# Nanobody Substitutions Against the SecDF P1 Head Subdomain

The target is the SecDF P1 head subdomain domain-containing protein from Rhodothermales.

Target sequence: MPDPAPPPSPDVAPPTDVVLAGEGLVVTVGTESLRLGADAVRAVERIEDAYMGPTLAVVLTDAAAERFAEMTGANVGKQVVVTLDGGVLIALTVQGRITDGQLPVPVGPGGPEDLERRVREAVVAR

Starting nanobody, numbered sequentially along the chain, as the target is: QVQLVESGGGLVQAEGSLRLSCLVSGDGVGLIFPGWYRQAPGKQREFVARIGFNGQTYYADSVRGRFTISKDNSKKTLYLQMGSLQPEDTAVYYCRLARRDSYWGQGTQVTVSS

Predicted structure:
Amino acid sequence: MPDPAPPPSPDVAPPTDVVLAGEGLVVTVGTESLRLGADAVRAVERIEDAYMGPTLAVVLTDAAAERFAEMTGANVGKQVVVTLDGGVLIALTVQGRITDGQLPVPVGPGGPEDLERRVREAVVAR
Amino acid sequence: QVQLVESGGGLVQAEGSLRLSCLVSGDGVGLIFPGWYRQAPGKQREFVARIGFNGQTYYADSVRGRFTISKDNSKKTLYLQMGSLQPEDTAVYYCRLARRDSYWGQGTQVTVSS
């Protein structure tokens, strides 16, 4: 039985300080960036979030997860911005150091066609 | 094969506090978008609190200011610190991950006496 949805996230705002990021899937926090290619990503899992809809959970390697935690811990109050080939997929305000070792990438309706395929191709690129 | 185990419920007097825990075992998608829900006798299950991957928290109006959600990813554990408890908070409390399946823990009973 489906449960009531949580309140909408107030998380989508235009990025205000994007220092990016040409080719590939990139996460940027403040002025620091991390390319999410084969060296940084160990898995991708598709989930159906009750709130964001279809989402790819990009699972980081231990090294990339540690780096991302450092980037976010140093930049509380700034945005985490994920881009694909320079186009913004998600932007969220950092509320604290992020140690999850994963990044959500919404891929549901209203986004570019083939977004899920493009993300999966980007995370295996060298 | 993700399992959720809630704990920390019990009987408490009004104005008291409890801390609920939700241990996630198995190969999960971290704690992306985990949350707490509750179901009082004769009522539908309702949203209580949620925490996003970026640390943003969300609360139902009825608990805002009294409850605090948090997580510890190294322990795969979601917490709900409940303060200023009232009899209206009496319910079975459930944690949930944002998963395709309707996956619920077994719940933990919280009973607040007047």

The effects described here come from structures predicted by computer and judged at the binding interface; none has been measured.

## 1. I32F/Y58F

The starting nanobody is the first working design. What happens when I32 in CDR1 and Y58 in CDR2 both become phenylalanine?

Prediction: The mutant is predicted to be neutral, so the working design stays as it is. The binder's I32 packs against the target's Q102, and F32 spreads over I47, A57, Q102, L103 and P104. Y58 hydrogen-bonds to S9 and packs on S9 and P10; F58 has no hydroxyl and keeps only light contact with both. The binder's Q56 also loses its hydrogen bond to Q95. Gains at one site may offset losses at the others, but the pair can't be separated.

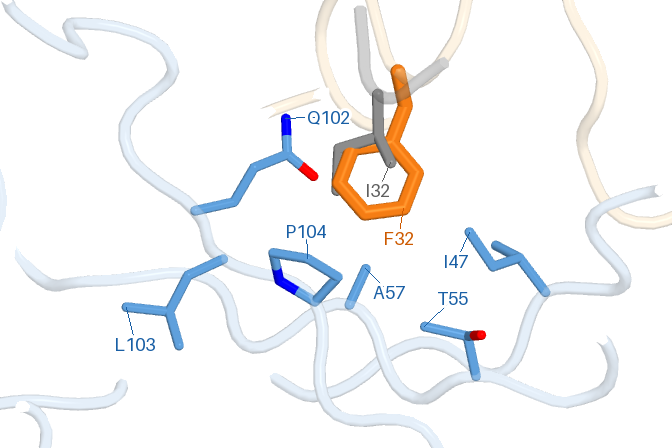
Close-up of I32F, with the old side chain in gray, the new one in orange and the target's I47, T55, A57, Q102, L103 and P104 in blue. In every panel, a dashed line is a polar contact in that particular model; the text goes by what most predictions agree on, which may be fewer bonds.

## 2. V29F/R99A

What if V29 in CDR1 becomes a larger phenylalanine while R99 in CDR3 is cut back to alanine?

Prediction: This mutant is expected to be a weaker binder, and neither substitution is kept. In the working design, R99 forms a salt bridge with the target's E45, while V29 makes only slight contact with E45 and Q102. Alanine has no charge to offer E45, which may account for part of the loss. The mutant's modelled placement is unreliable, however, and the two changes are not tested apart.

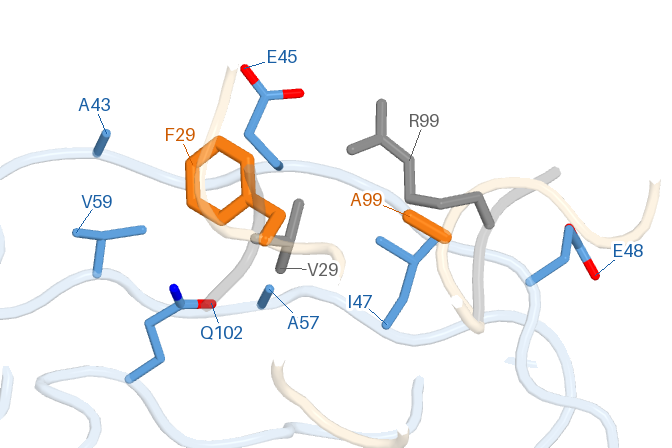
Close-up of R99A and V29F with the target's A43, E45, I47, E48, A57, V59 and Q102.

## 3. F53L/S102R

F53 sits in CDR2 and S102 in CDR3. How does the nanobody fare with leucine at 53 and arginine at 102?

Prediction: The mutant ranks worse, and the working design is unchanged. F53 packs on the target's F68, L92, I98, L103 and P104, a mostly hydrophobic group, whereas S102 has no steady contact to lose. Leucine is also hydrophobic but lacks the flat aromatic ring, so it may fill this site less well. Arginine's share of the loss is unknown, because the two arrive together.

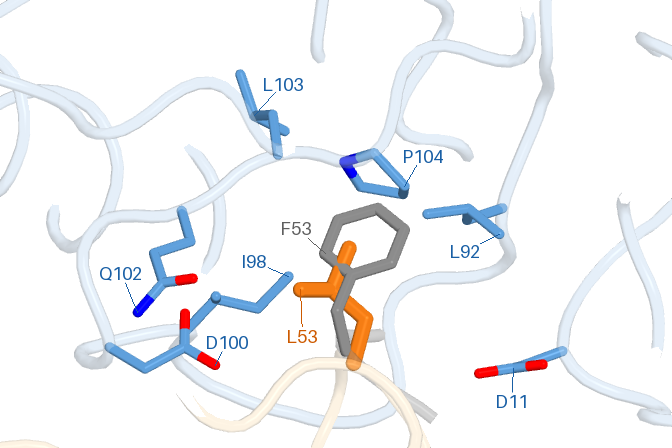
Close-up of F53L with the target's D11, L92, I98, D100, Q102, L103 and P104.

## 4. F53Y

Tyrosine keeps the aromatic ring of F53 and adds a hydroxyl. Is that a safe swap?

Prediction: The substitution is predicted to be deleterious, and F53 stays. The ring it replaces lies against F68, L92, I98, L103 and P104 of the target. A likely reason is that the added polar group suits these mostly nonpolar neighbors poorly. The model doesn't settle on a dependable position for Y53, so its own contacts can't be described.

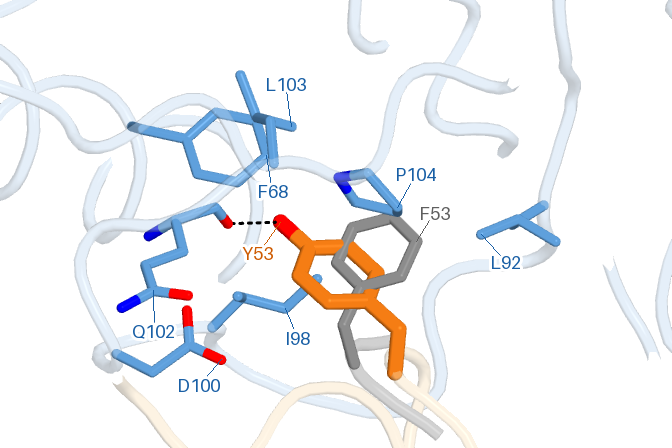
Close-up of F53Y with the target's F68, L92, I98, D100, Q102, L103 and P104.

## 5. F53V/Y58I

Here two aromatic residues of CDR2 give way to smaller, branched aliphatic ones. What is the result?

Prediction: This mutant is predicted to bind much more weakly, and it is set aside. The working design loses the broad packing of F53 on F68, L92, I98, L103 and P104, together with Y58's hydrogen bond to S9 and its packing on S9 and P10. Valine and isoleucine are hydrophobic but have no ring, and probably cover less of the target. How the large loss divides between the two positions is not known.

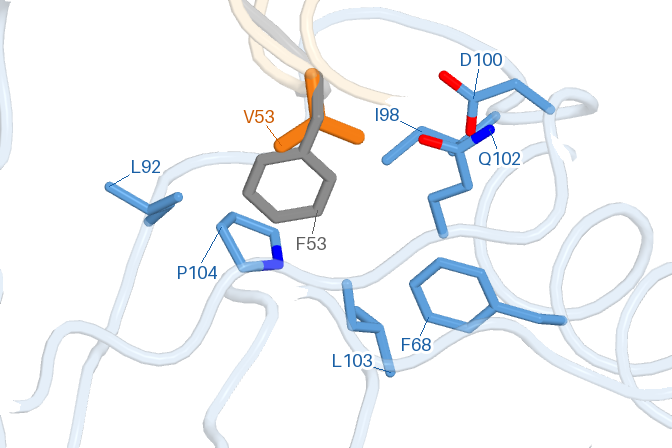
Close-up of F53V with the target's F68, L92, I98, D100, Q102, L103 and P104.

## 6. G30K

G30 lies in CDR1 and has no side chain. What does a long, positively charged lysine do there?

Prediction: The mutant ranks worse, so glycine is retained. G30 makes only a slight contact with the target's Q102, which means little visible contact is being given up. Lysine's bulk may be hard to fit beside the target, but that is a guess: its predicted position is too uncertain to show a clash or a new partner.

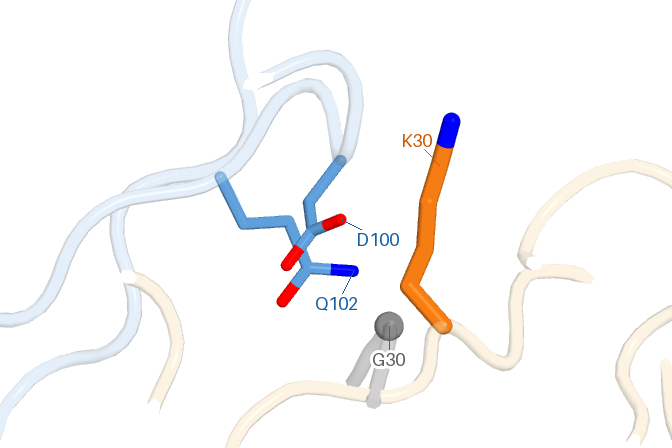
Close-up of G30K with the target's D100 and Q102.

## 7. Y58R

Can arginine, long and charged, stand in for the aromatic Y58 in CDR2?

Prediction: It is expected to make a weaker binder, and Y58 remains in the working design. Tyrosine packs on the target's S9 and P10 and hydrogen-bonds to S9. Arginine can form hydrogen bonds too, but it has no aromatic ring to lay against P10, which may be what is missed. No trustworthy contacts emerge for R58.

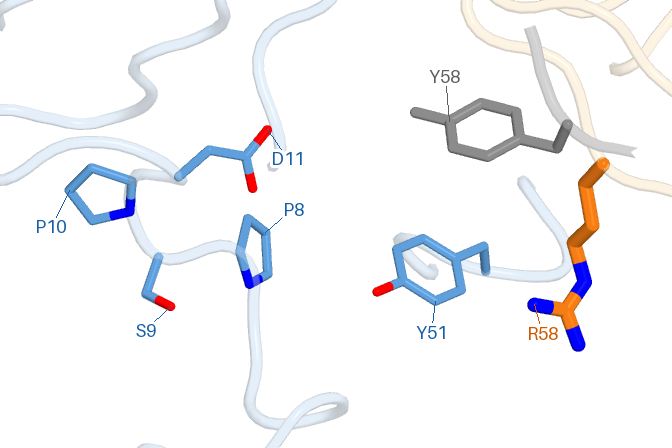
Close-up of Y58R with the target's P8, S9, P10, D11 and Y51.

## 8. G30N/F53Y

This mutant combines asparagine at G30 in CDR1 with tyrosine at F53 in CDR2. Does the pair help?

Prediction: The pair is predicted to bind worse, and neither change is carried forward. G30 only grazes Q102, while F53 packs on F68, L92, I98, L103 and P104. F53Y is also predicted to be deleterious by itself, so its added polarity may explain the result here. What G30N contributes, in either direction, can't be read from this mutant.

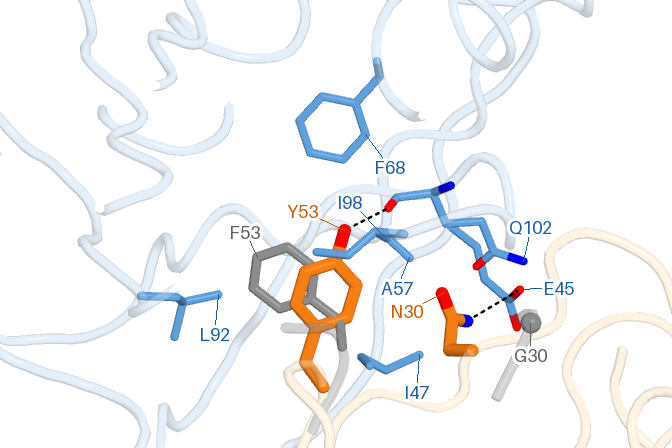
Close-up of F53Y and G30N with the target's E45, I47, A57, F68, L92, I98 and Q102.

## 9. N54R

N54 is a small polar residue in CDR2. What follows when arginine takes its place?

Prediction: The substitution is predicted to be deleterious, and N54 is kept. Its side chain hydrogen-bonds to the backbone of the target's T93 and packs on L92, while its own backbone bonds with the backbone of Q95. Arginine is much larger and carries a charge, so it probably can't take over the compact role of asparagine. The modelled interface is too uncertain to say which contacts survive.

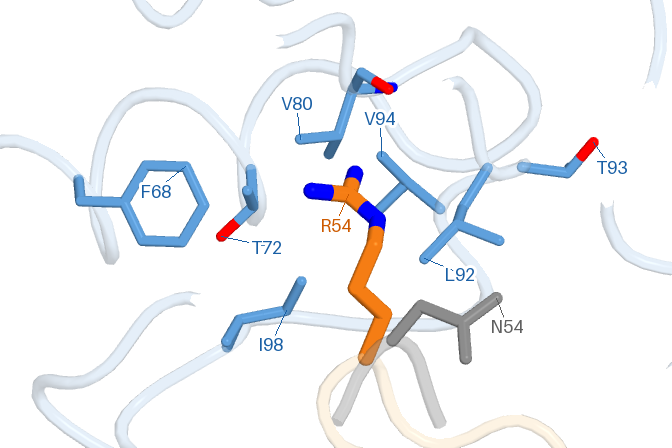
Close-up of N54R, with the mutant laid onto the earlier design's pose, and the target's F68, T72, V80, L92, T93, V94 and I98.

## 10. F53L

Now leucine replaces F53 alone, with S102 left untouched. Does the nanobody tolerate it?

Prediction: The mutant ranks worse, and phenylalanine stays. This isolates one half of the earlier F53L/S102R pair: leucine at 53 is enough to weaken predicted binding without any change at 102. The contacts at stake are those of F53 with F68, L92, I98, L103 and P104. Being hydrophobic is apparently not sufficient here, and the missing aromatic ring is a plausible reason.

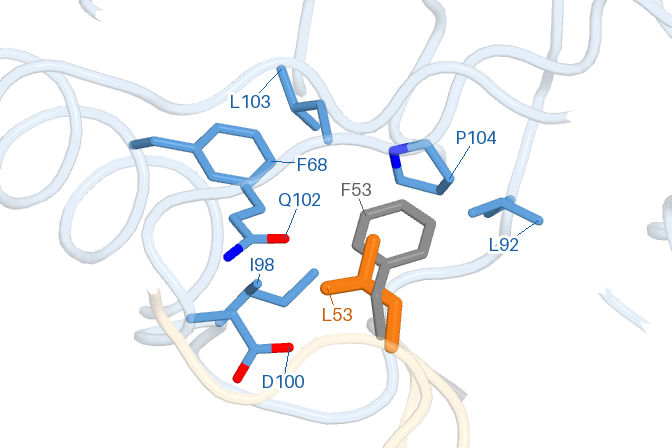
Close-up of F53L with the target's F68, L92, I98, D100, Q102, L103 and P104.

## 11. F53P

Proline is nonpolar, but small and rigid. How does it perform at position 53?

Prediction: It is predicted to bind far more weakly, and the working design keeps F53. Proline offers much less surface than phenylalanine to F68, L92, I98, L103 and P104, and its rigid ring may also disturb the shape of CDR2. The second idea is only a possibility, since the predicted placement of this mutant isn't reliable.

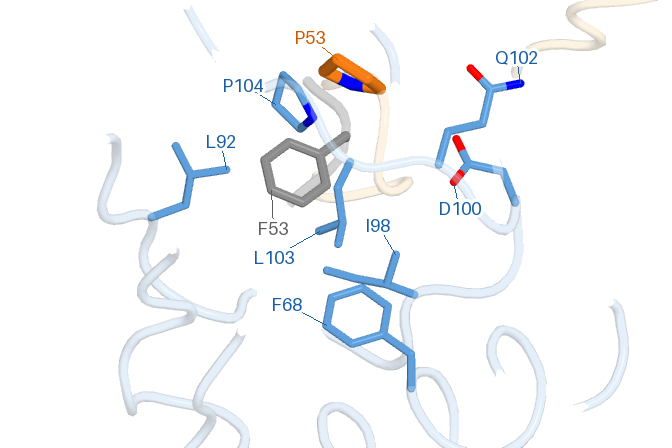
Close-up of F53P with the target's F68, L92, I98, D100, Q102, L103 and P104.

## 12. G28L

G28 is near the start of CDR1. Does a leucine side chain there add anything?

Prediction: The substitution is predicted to be neutral, and it is not carried forward. G28 has only a light contact with the target's Q102. In the mutant, the backbone of L28 hydrogen-bonds to Q102, but the leucine side chain itself gains no listed contact. That may be why the added hydrophobic bulk brings no clear benefit.

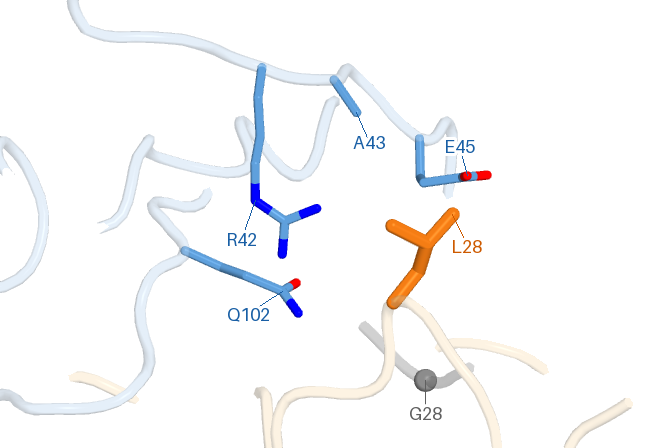
Close-up of G28L, with the old binder laid onto the new pose, and the target's R42, A43, E45 and Q102.

## 13. Y58L

Leucine is hydrophobic, uncharged and smaller than tyrosine. Is it a good replacement for Y58?

Prediction: This mutant is expected to be a weaker binder, so tyrosine stays. Leucine can't supply the side-chain hydrogen bond to S9, and it has no ring to pack on S9 and P10. Y58R fares worse as well, which fits a need for an aromatic residue here, though neither mutant has a dependable pose to confirm it.

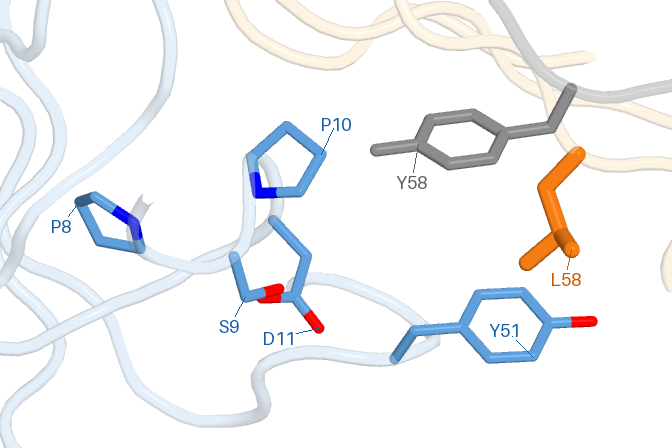
Close-up of Y58L with the target's P8, S9, P10, D11 and Y51.

## 14. G55F/R100L

G55 sits in CDR2 and R100 in CDR3. What if phenylalanine and leucine, both hydrophobic, replace them?

Prediction: The mutant is predicted to bind more weakly, and both original residues remain. G55 makes slight contact with Q95. R100 packs on the target's E48 but also lies close to R46, which has the same charge. Leucine removes that repulsion along with any attraction to E48, and the latter may matter more. The effect of F55 can't be separated from it.

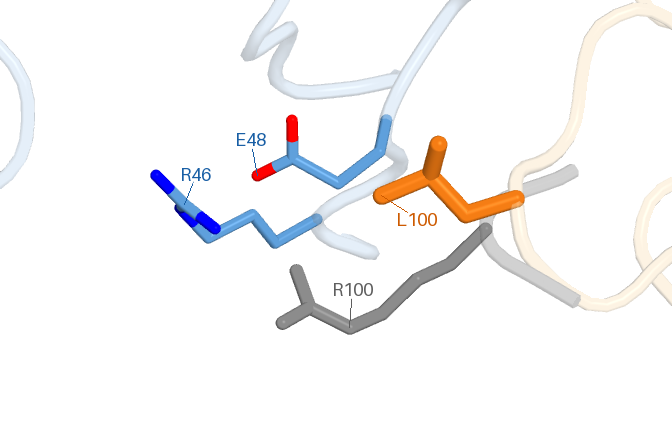
Close-up of R100L, with the mutant laid onto the earlier design's pose, and the target's R46 and E48.

## 15. G55L

This time G55 alone changes, to leucine, while R100 stays. What is the effect?

Prediction: The substitution is predicted to be beneficial, and G55L enters the working design. Glycine barely reaches Q95, whereas L55 packs on the target's G96. The likely gain is hydrophobic contact where there was almost none. Whether phenylalanine would do the same is unresolved, because G55F was tried only alongside R100L.

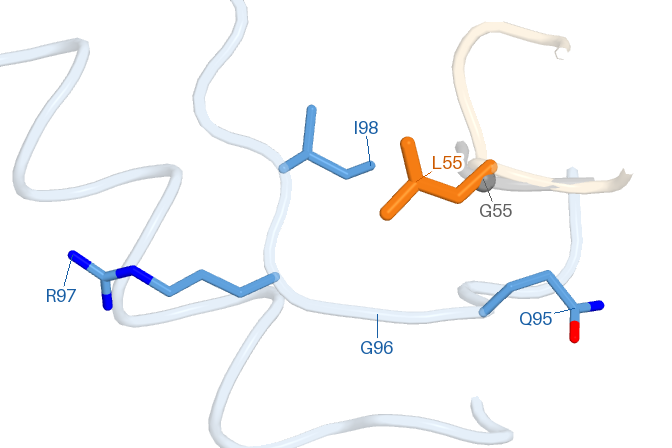
Close-up of G55L with the target's Q95, G96, R97 and I98.

## 16. I32L/G52F

With L55 in place, I32 in CDR1 becomes leucine and G52 in CDR2 becomes phenylalanine. Better or worse?

Prediction: The mutant ranks better, and both substitutions are carried forward. I32 packs on A57 and Q102; L32 keeps those contacts and adds P104. G52 touches Y51 lightly, and F52 shows no steady contact in this model. The visible gain is therefore at 32, perhaps because leucine's differently branched chain reaches P104, but the pair is never split, so neither change can claim the improvement.

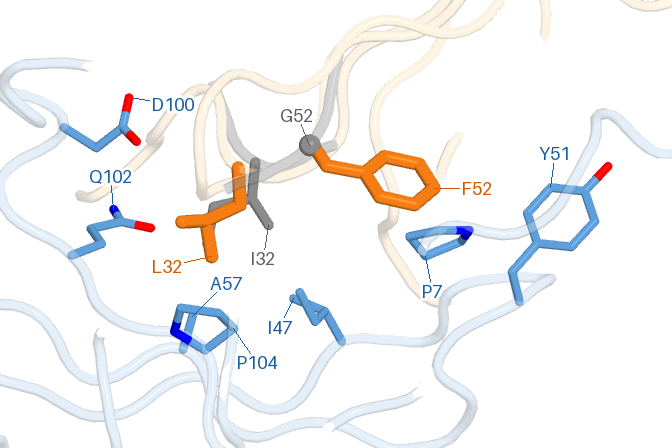
Close-up of I32L and G52F with the target's P7, I47, Y51, A57, D100, Q102 and P104.

## 17. F33M

F33 in CDR1 is aromatic; methionine is flexible and unbranched. Does the working design gain or lose by the swap?

Prediction: It is predicted to bind more tightly, and F33M joins the working design. The local contacts don't explain why: M33 still packs on D49, M52 and P104 but gives up I47. Elsewhere, the backbones of G30 and the target's D100 form a hydrogen bond, and Y58 adds packing on P8. Against that, N73 loses packing on D100 and A98 loses packing on D49. Methionine's flexibility may allow this rearrangement.

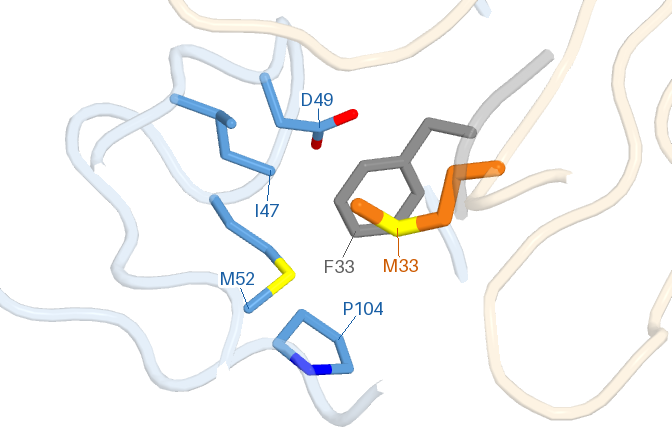
Close-up of F33M with the target's I47, D49, M52 and P104.

## The final design

The best design overall carries I32L, F33M, G52F and G55L, and is predicted to bind far better than the starting nanobody.

Final nanobody sequence: QVQLVESGGGLVQAEGSLRLSCLVSGDGVGLLMPGWYRQAPGKQREFVARIFFNLQTYYADSVRGRFTISKDNSKKTLYLQMGSLQPEDTAVYYCRLARRDSYWGQGTQVTVSS

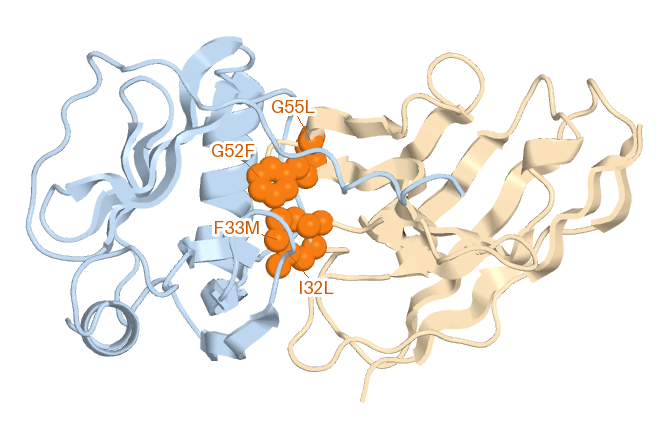
The whole final complex, with the target in pale blue, the binder in pale orange and the side chains that differ from the start as orange spheres.

## What this target wants from a binder

The predictions favor a CDR2 built around F53. In the final model it packs on F68, V80, I98, L103 and P104, and every replacement tried (leucine, tyrosine, valine, proline) ranks worse, alone or in a pair. This site appears to want a large, purely nonpolar aromatic ring.

Position 58 favors an aromatic residue against P8, S9 and P10. Arginine and leucine weaken predicted binding, as does isoleucine when paired with F53V. Phenylalanine is neutral, but only alongside I32F. At 54, a compact polar asparagine suits the backbone of T93; arginine does not.

Leucine at 55 is favored for its contact with G96. Leucine at 32 and phenylalanine at 52 come as a pair, so their separate values are unknown, though in the final model F52 packs on P10, Y51, M52 and L92. Methionine at 33 is favored over phenylalanine for reasons the contacts leave open.

Charge matching also appears in the final model: the binder's R50 pairs with D49 and K71 with D100. Neither was varied, so their importance is untested. G30 is best left as glycine: lysine weakens predicted binding, and asparagine was tried only with the harmful F53Y. The predictions also advise caution in removing the CDR3 arginines R99 and R100, although each was changed only with a partner.